User: The target is an ester cyclase from Pseudonocardiaceae: MTSVDISAEKERYTNHVAEFRRRVFVPGSLDDVREFVHDDVVDHFAPDDDPGGVAGFAKRFSSAKAALKAHEIEVVASSYDGDVLFQAILLKFEHTGEFMGMKATGKRFAIGGMDAFRFRDGKIAEHWGVYDVSKIPDLLVGTGESPGGWSTMWPKPE

The starting nanobody is: EVQLVESGGGLVQPGGSLRLSCAASGGIRSLNSIGWFRQAPGKEREFVAAIFWSDGTPAYADSVKGRFTISADNSKNTAYLQMNSLKPEDTAVYYCAKMDFYNNADWGQGTLVTVSS

The two are predicted to dock like this:
């Protein structure tokens, strides 16, 4: 693969993921998931009882969207290795429904995380995710401060 | 099927201590957290504390910080809530829940804590 081919491929994957997030998540609709994600997608950020495939993938985002309104997913950095796109991200949410047993607070907050997507034939075939979820209770019901990190109230208070 | 069993509730005088336990029969995964919530009569359920299974990170409501400590024993799939310096306003039914980032939760039946002289 030439250097030109790698750059074009990275741009296509990056644009695909950006459009996926816009269409499906921010503020989007889950109806469009199959346009971006293979039916047999493997999600490594899934519970053991996950039904798998695109149905399981869509269900996980549906549950989160019921409680957290996503305002923006900021891409901080991207890297590419073969058919895998890696991104460091900041997920910017509003607490609009019951989440982790906590009734909606209306607070806006951001958590840092990493997504990785493997592509096959121009669609997402595999996903890894790691997110700074342990900061959420303190951001919502505590002082709103997060020790040593990019997860914080959003916009940052003055 | 996951089942959560709380134990350790009871009657205690102000200033006393109790230790609650939450044992999960279906196991607890790294993506899970165990939370404690409480509900007094006529009040809404409120968050008390949570512990994240992946790294042991605790979180506390402001009203209990410094008095309550949450901990975990991974080998027993059990979370503990040590409650010190108890006050009458801590009187409630205490529930544990196993939760995930996808907003799924399994709830226990609750254990009554009464703080009264």
């Amino acid at each position: 693969m030439t250097s030109v081919d790698i750059s074009a491929e990275k741009e296509r994957y990056t644009n695909h993921v950006a459009e996926f997030r816009r269409r499906v998540f921010v503020p989007g609709s889950l109806d469009d998931v199959r346009e971006f994600v293979h039916d047999d997608v493997v999600d490594h950020f899934a519970p053991d009882d996950d039904p798998g495939g695109v149905a399981g993938f869509a269900k996980r985002f549906s549950s989160a969207k019921a409680a957290l309104k996503a305002h923006e997913i900021e891409v901080v950095a991207s890297s590419y290795d073969g058919d895998v796109l890696f991104q460091a991200i900041l997920l910017k949410f509003e607490h609009t429904g019951e989440f982790m047993g906590m009734k909606a607070t209306g607070k806006r907050f951001a958590i840092g995380g990493m997504d990785a997507f493997r592509f096959r034939d121009g669609k997402i075939a595999e996903h890894w995710g790691v997110y700074d979820v342990s900061k959420i209770p303190d951001l919502l019901v505590g002082t709103g401060e997060s020790p040593g990190g990019w997860s914080t109230m959003w916009p940052k208070p003055e | 099927e996951v089942q959560l069993v709380e134990s350790g509730g009871g009657l205690v005088q102000p200033g006393g201590s109790l230790r609650l336990s939450c044992a999960a029969s279906g196991g607890i995964r790294s993506l899970n957290s165990i939370g404690w919530f409480r509900q007094a009569p006529g009040k809404e359920r409120e968050f008390v504390a949570a512990i994240f299974w992946s790294d042991g990170t605790p979180a506390y409501a402001d009203s209990v910080k410094g008095r309550f400590t949450i901990s975990a024993d991974n080998s027993k799939n059990t979370a503990y809530l040590q409650m010190n310096s108890l006050k009458p306003e801590d009187t409630a039914v205490y529930y544990c829940a196993k939760m995930d980032f996808y907003n799924n939760a399994d709830w226990g039946q609750g254990t009554l804590v009464t703080v009264s002289s």

Where is the site?

Expert: It spans target loops around Phe45 and Met100 and helices around Arg60 and Pro137. Numbering is sequential along each chain, not by an antibody scheme. All structures and binding effects here are computed, not measured.

User: What does S33Y+N103F+N104D do? In CDR1, Ser33 grazes target Met100. In CDR3, Asn103 hydrogen-bonds to the target backbone at Glu98 and Met100, while Asn104 has no steady partner.

Expert: The modelled interface deteriorates, so the start remains the incumbent. Tyr33 gains contacts, but Phe103 only brushes target Ser63, perhaps too little to repay the lost hydrogen bonds.

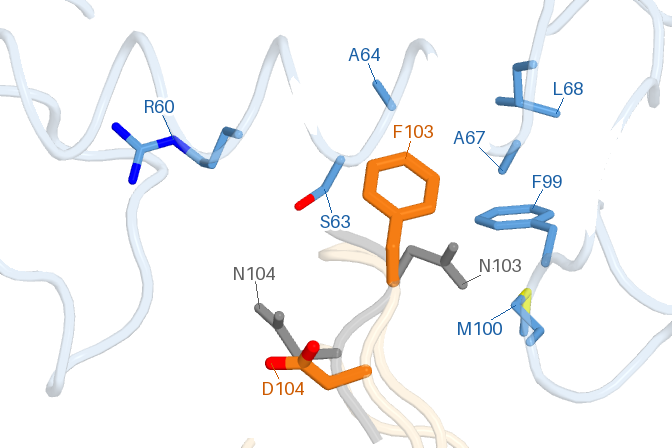
N103F+N104D near target Ser63 and Phe99, with old side chains gray, new ones orange and target residues blue. Here and below, any dashes link polar atoms that lie close in one sampled model; only those that persist from model to model count as bonds in the text.

User: And S33D+F52Y+M99F+N103D? CDR2's Phe52 lies against target Met100, Val133, Ser134 and Pro137, and CDR3's Met99 against target Met100.

Expert: Predicted binding is greatly reduced, with no reliable pose. Acids may suit this largely nonpolar patch poorly.

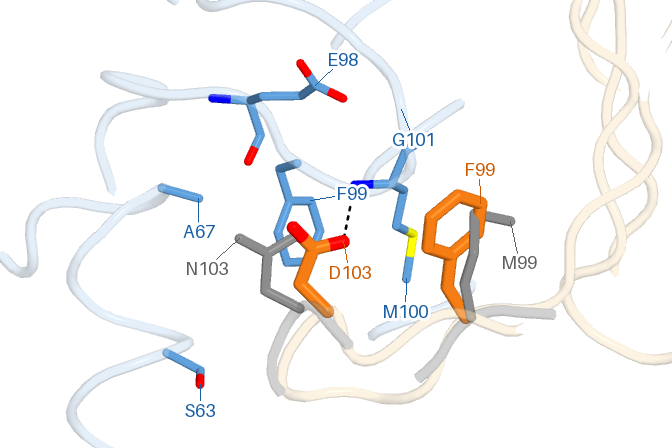
N103D+M99F near target Glu98, Phe99 and Met100.

User: What about R29V+L31F+S33R+D55S? In CDR1, Arg29 pairs with target Asp48 and Leu31 contacts target Phe45. CDR2's Asp55 grazes target Ser134.

Expert: This is predicted to be very damaging. Without a dependable pose, the cause is unclear.

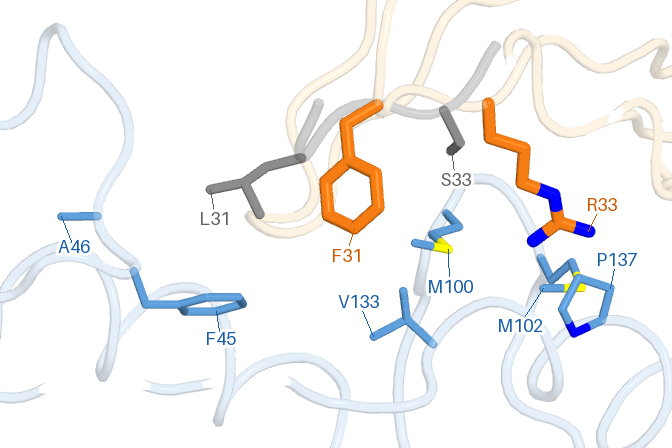
S33R+L31F near target Phe45 and Met100.

User: F52V+N103L replaces the ring by target Val133 and the amide by target Phe99.

Expert: It badly underperforms in silico and finds no convincing placement. Losing ring packing and hydrogen bonds together may be responsible.

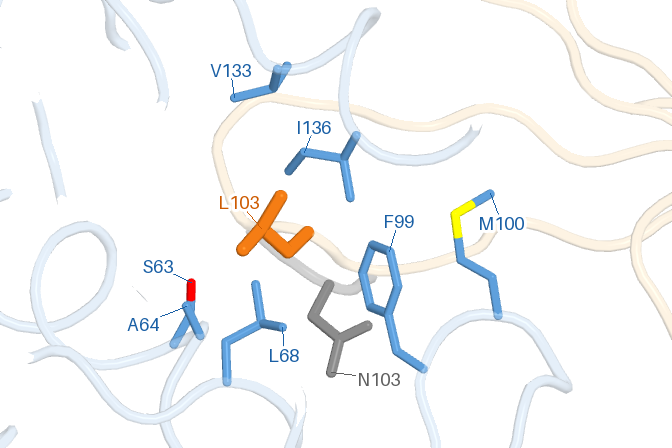
N103L near target Phe99 and Met100.

User: And R29K+D100Y+F101R+N103W? CDR3's Asp100 skims target Met100, while Phe101 nestles among target Phe45, Phe99, Ile111, Val133 and Ile136.

Expert: The modelled interface deteriorates sharply, leaving the pose uncertain. Arginine's charge plausibly suits that hydrophobic pocket poorly.

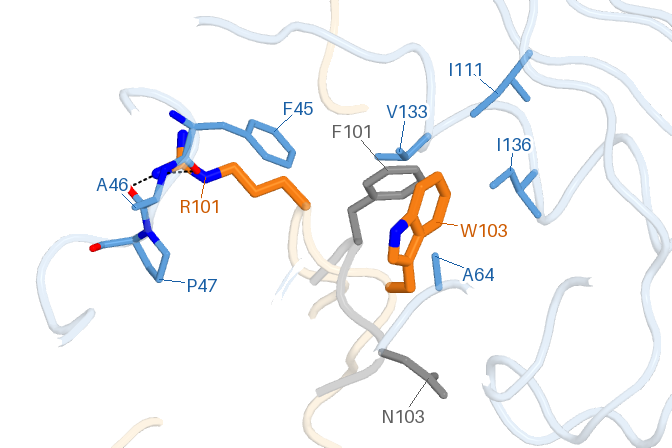
N103W+F101R near target Phe45, Ile111 and Ile136.

User: How about S33N+F52Q+A59K? CDR2's Ala59, like Phe52, rests on target Pro137.

Expert: It is predicted to be strongly deleterious, with no trustworthy pose. Polar groups may replace useful nonpolar packing.

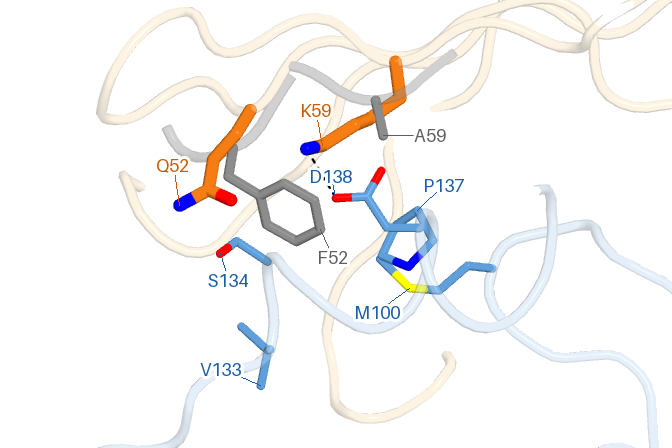
F52Q+A59K near target Val133, Pro137 and Asp138.

User: What of L31M+T57Y+Y102H? CDR2's Thr57 touches target Ser134. CDR3's Tyr102 contacts target Phe45, Pro47 and Arg60.

Expert: Predicted binding is improved, making this the incumbent. His102 keeps those contacts, while Met31 slips off target Phe45. Tyr57 reaches target Lys135 and hydrogen-bonds to Asp138, the likeliest source of the gain.

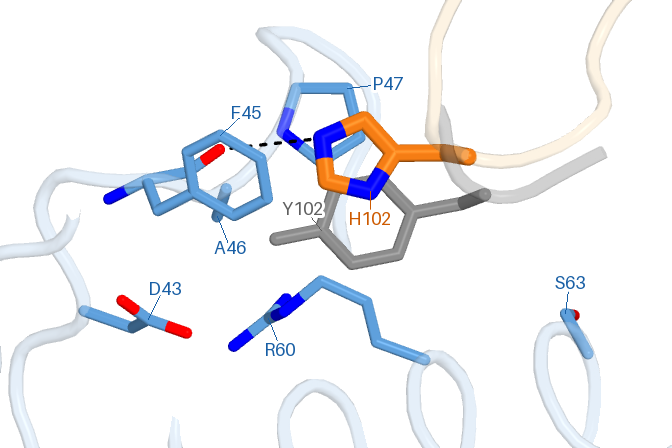
Y102H near target Phe45, Pro47 and Arg60.

User: And A59H+M99Y+F101Y? The old residues respectively touch target Pro137 and Asp138, Met100, and the hydrophobic pocket.

Expert: It underperforms heavily in silico. His59 and Tyr99 add hydrogen bonds, but Tyr101 retains only target Phe45 and Val133, and Tyr57 loses its packing. Those losses probably dominate.

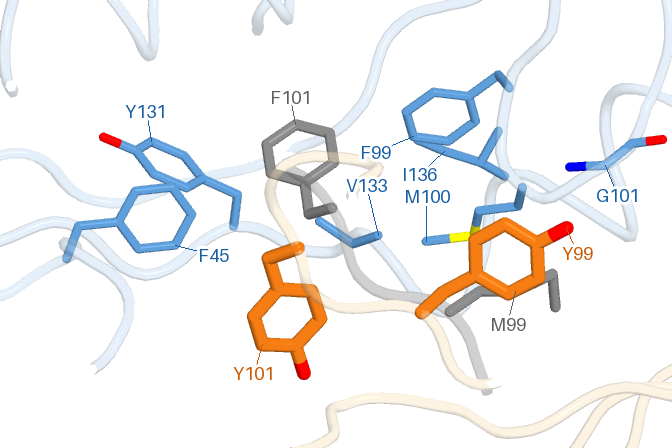
F101Y+M99Y near target Phe45, Met100 and Val133.

User: What about M99I+H102Y? Met99 contacts target Met100, and His102 hydrogen-bonds to target Phe45's backbone.

Expert: The pair is predicted to be neutral, and the incumbent stays. That bond disappears, but both replacements preserve the packing, which apparently suffices.

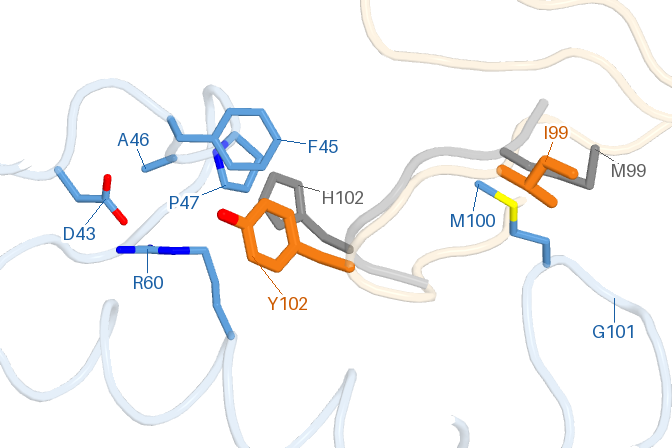
H102Y+M99I near target Phe45, Arg60 and Met100.

User: And A50G+D55N+A59M+D100Y? CDR2's Ala50 grazes target Pro137, beside Ala59.

Expert: Predicted binding is much reduced. Gly50 and Asn55 make no steady contact, Met59 leaves target Pro137, and Tyr57 loses target Asp138. CDR2's hold on that helix seems to loosen.

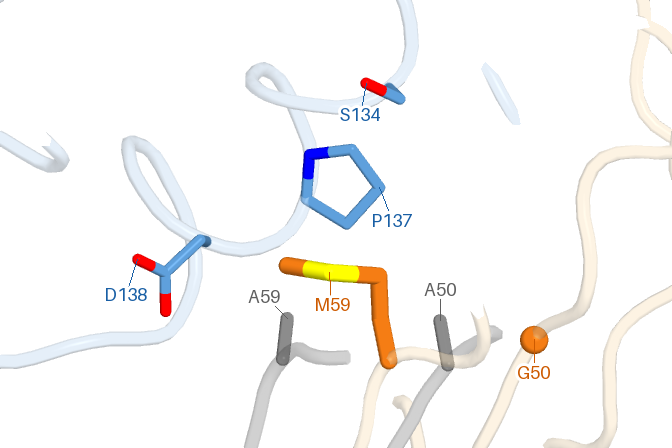
A59M+A50G near target Ser134, Pro137 and Asp138.

User: How does A50T+F52M+Y57V+N103Y fare? Phe52 contacts target Val133 and Ser134, and Tyr57 spans target Ser134, Lys135 and Asp138.

Expert: The modelled interface deteriorates greatly. Met52 keeps its partners and Tyr103 packs broadly around target Ala64, but Val57 hardly reaches the helix. Losing both Tyr57's and Asn103's hydrogen bonds may outweigh the new packing.

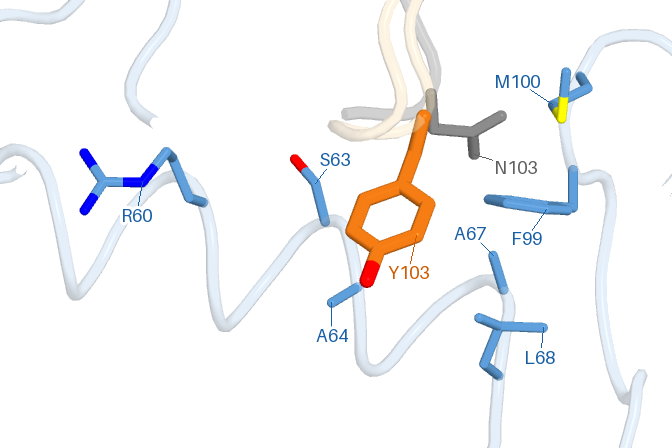
N103Y near target Ser63, Ala64 and Phe99.

User: What about H102Y+N103F? Both old residues hydrogen-bond to the target backbone.

Expert: This is predicted to be highly damaging. Those bonds vanish, and Phe103 contacts target Pro47 instead of Phe99. Since H102Y appeared tolerated earlier, this placement of Phe103 is the likelier problem.

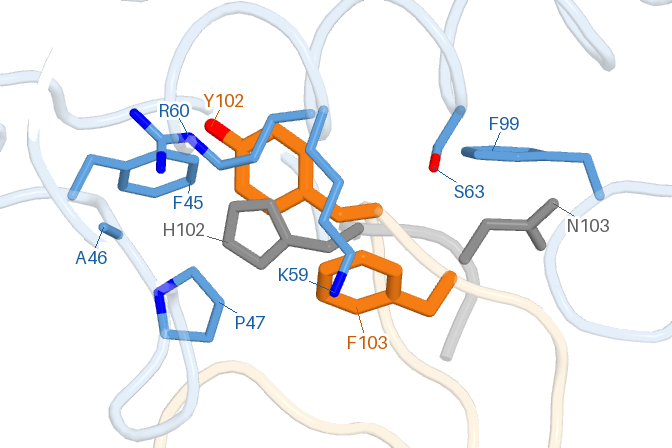
H102Y+N103F near target Phe45, Pro47 and Phe99.

User: And M31D+S33Y+H102Y+A105M? Met31 grazes target Val133, Ser33 grazes target Met100, and CDR3's Ala105 has no steady partner.

Expert: It outperforms the incumbent in silico and succeeds it. Tyr33 covers target Met100 and Pro137 and hydrogen-bonds to Val133's backbone. Met105 also meets target Met100, Tyr102 touches target Phe45, Arg60 and Phe61, and Asp31 makes no lasting contact. Fuller burial of target Met100 plausibly helps.

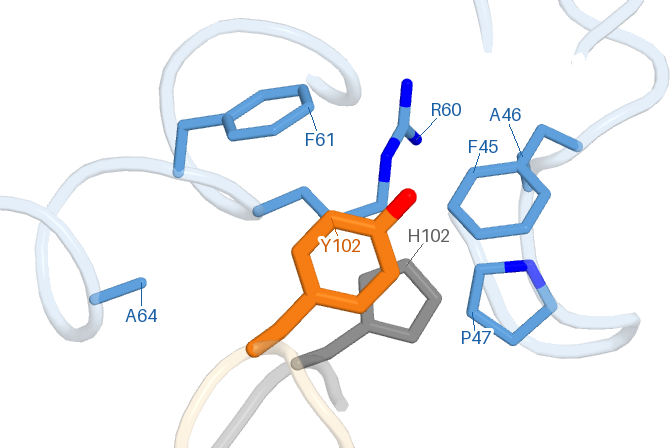
H102Y near target Phe45, Arg60 and Phe61.

User: What does F52H+D100P+Y102A do? Phe52 lies on target Val133 and Ser134, Asp100 skims target Met100, and Tyr102 sits by target Arg60.

Expert: It is predicted to be severely deleterious. His52 keeps only target Ser134, Ala102 only target Phe45, and Tyr33 loses target Met100. Reduced packing probably matters, and proline may distort CDR3.

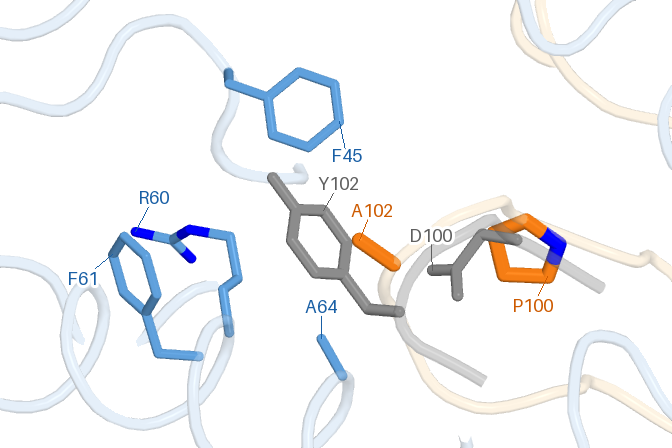
Y102A+D100P near target Phe45, Arg60 and Phe61.

User: And D55N+A59R? Asp55 now hydrogen-bonds to target Ser134, and Ala59 touches target Pro137 and Asp138.

Expert: Predicted binding is reduced. Arg59 forms a salt bridge with target Asp138, but Tyr57 loses that partner and Asn55 lacks Asp55's bond. The longer side chain may compete with Tyr57.

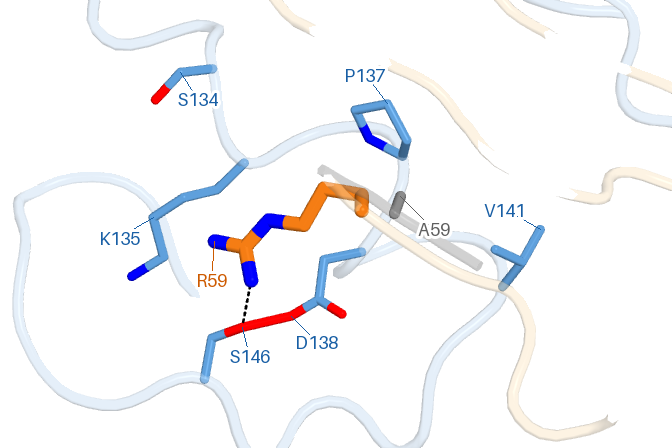
A59R near target Lys135, Pro137 and Asp138.

User: How about M99I+N103F? Met99 contacts target Met100. Asn103 touches target Ser63 and Phe99 and retains its backbone bonds.

Expert: The modelled interface improves, giving a new incumbent. Ile99 keeps its partner, while Phe103 settles against target Ala64, Phe99 and Met100. Phe101 shifts toward target Pro47 and Arg60. Packing apparently repays the lost bonds here, unlike in earlier Phe103 designs, so its value seems to depend on its neighbours.

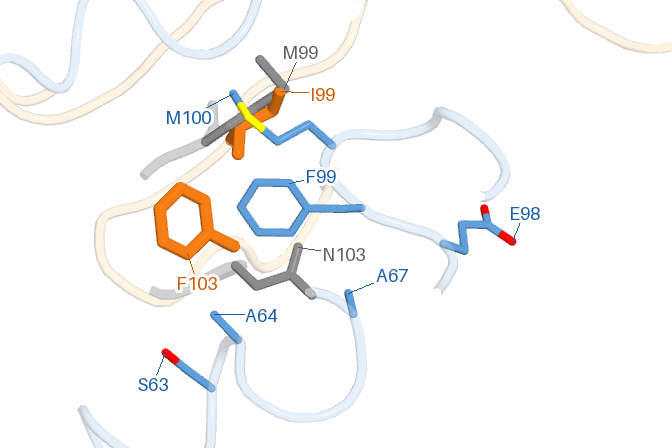
N103F+M99I near target Ala64, Phe99 and Met100.

User: And F101M+Y102Q+F103I? These rings collectively cover target Phe45, Pro47, Arg60, Ala64 and Phe99, with Tyr102 hydrogen-bonding to target Asp50.

Expert: It underperforms by a wide margin in silico. Met101 touches only target Val133, Gln102 brushes target Ser63, and Ile103 loses target Ala64. These side chains probably cannot cover the same surface.

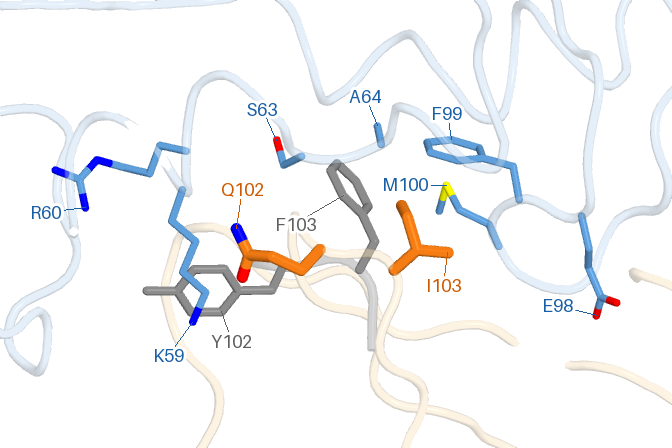
Y102Q+F103I near target Arg60, Ser63 and Phe99.

User: Which design is best overall?

Expert: The one carrying L31D+S33Y+T57Y+M99I+N103F+A105M, with a confident predicted interface and greatly improved predicted binding over the start: EVQLVESGGGLVQPGGSLRLSCAASGGIRSDNYIGWFRQAPGKEREFVAAIFWSDGYPAYADSVKGRFTISADNSKNTAYLQMNSLKPEDTAVYYCAKIDFYFNMDWGQGTLVTVSS

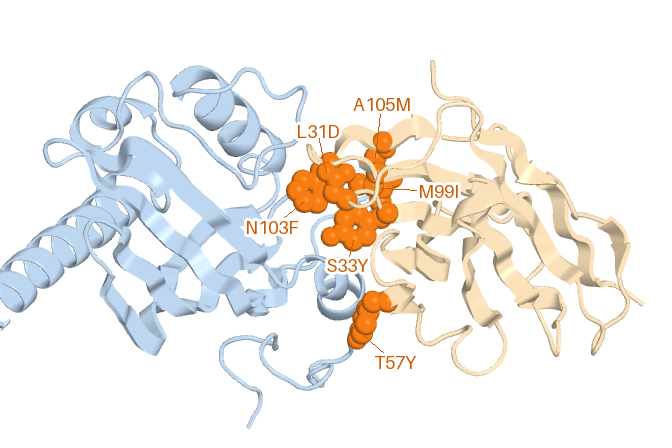
The final complex, with the target pale blue, the binder pale orange and changed side chains as orange spheres.

User: What does this target want from a binder?

Expert: The predictions favor aromatic CDR3 residues: Phe101 and Tyr102 around target Pro47 and Arg60, and Phe103 on target Phe99 when its neighbours suit. They favor surrounding target Met100 with Tyr33 and hydrophobic side chains at binder positions 99 and 105. Along the target's Val133 to Asp138 helix, they favor Phe52 for packing, Asp55 and Tyr57 for hydrogen bonds, and a small Ala59.

They disfavor stripping out these rings, placing charge at binder positions 33 or 101, and crowding Tyr57 from position 59. Because the replacements come in groups, each residue's contribution remains an inference.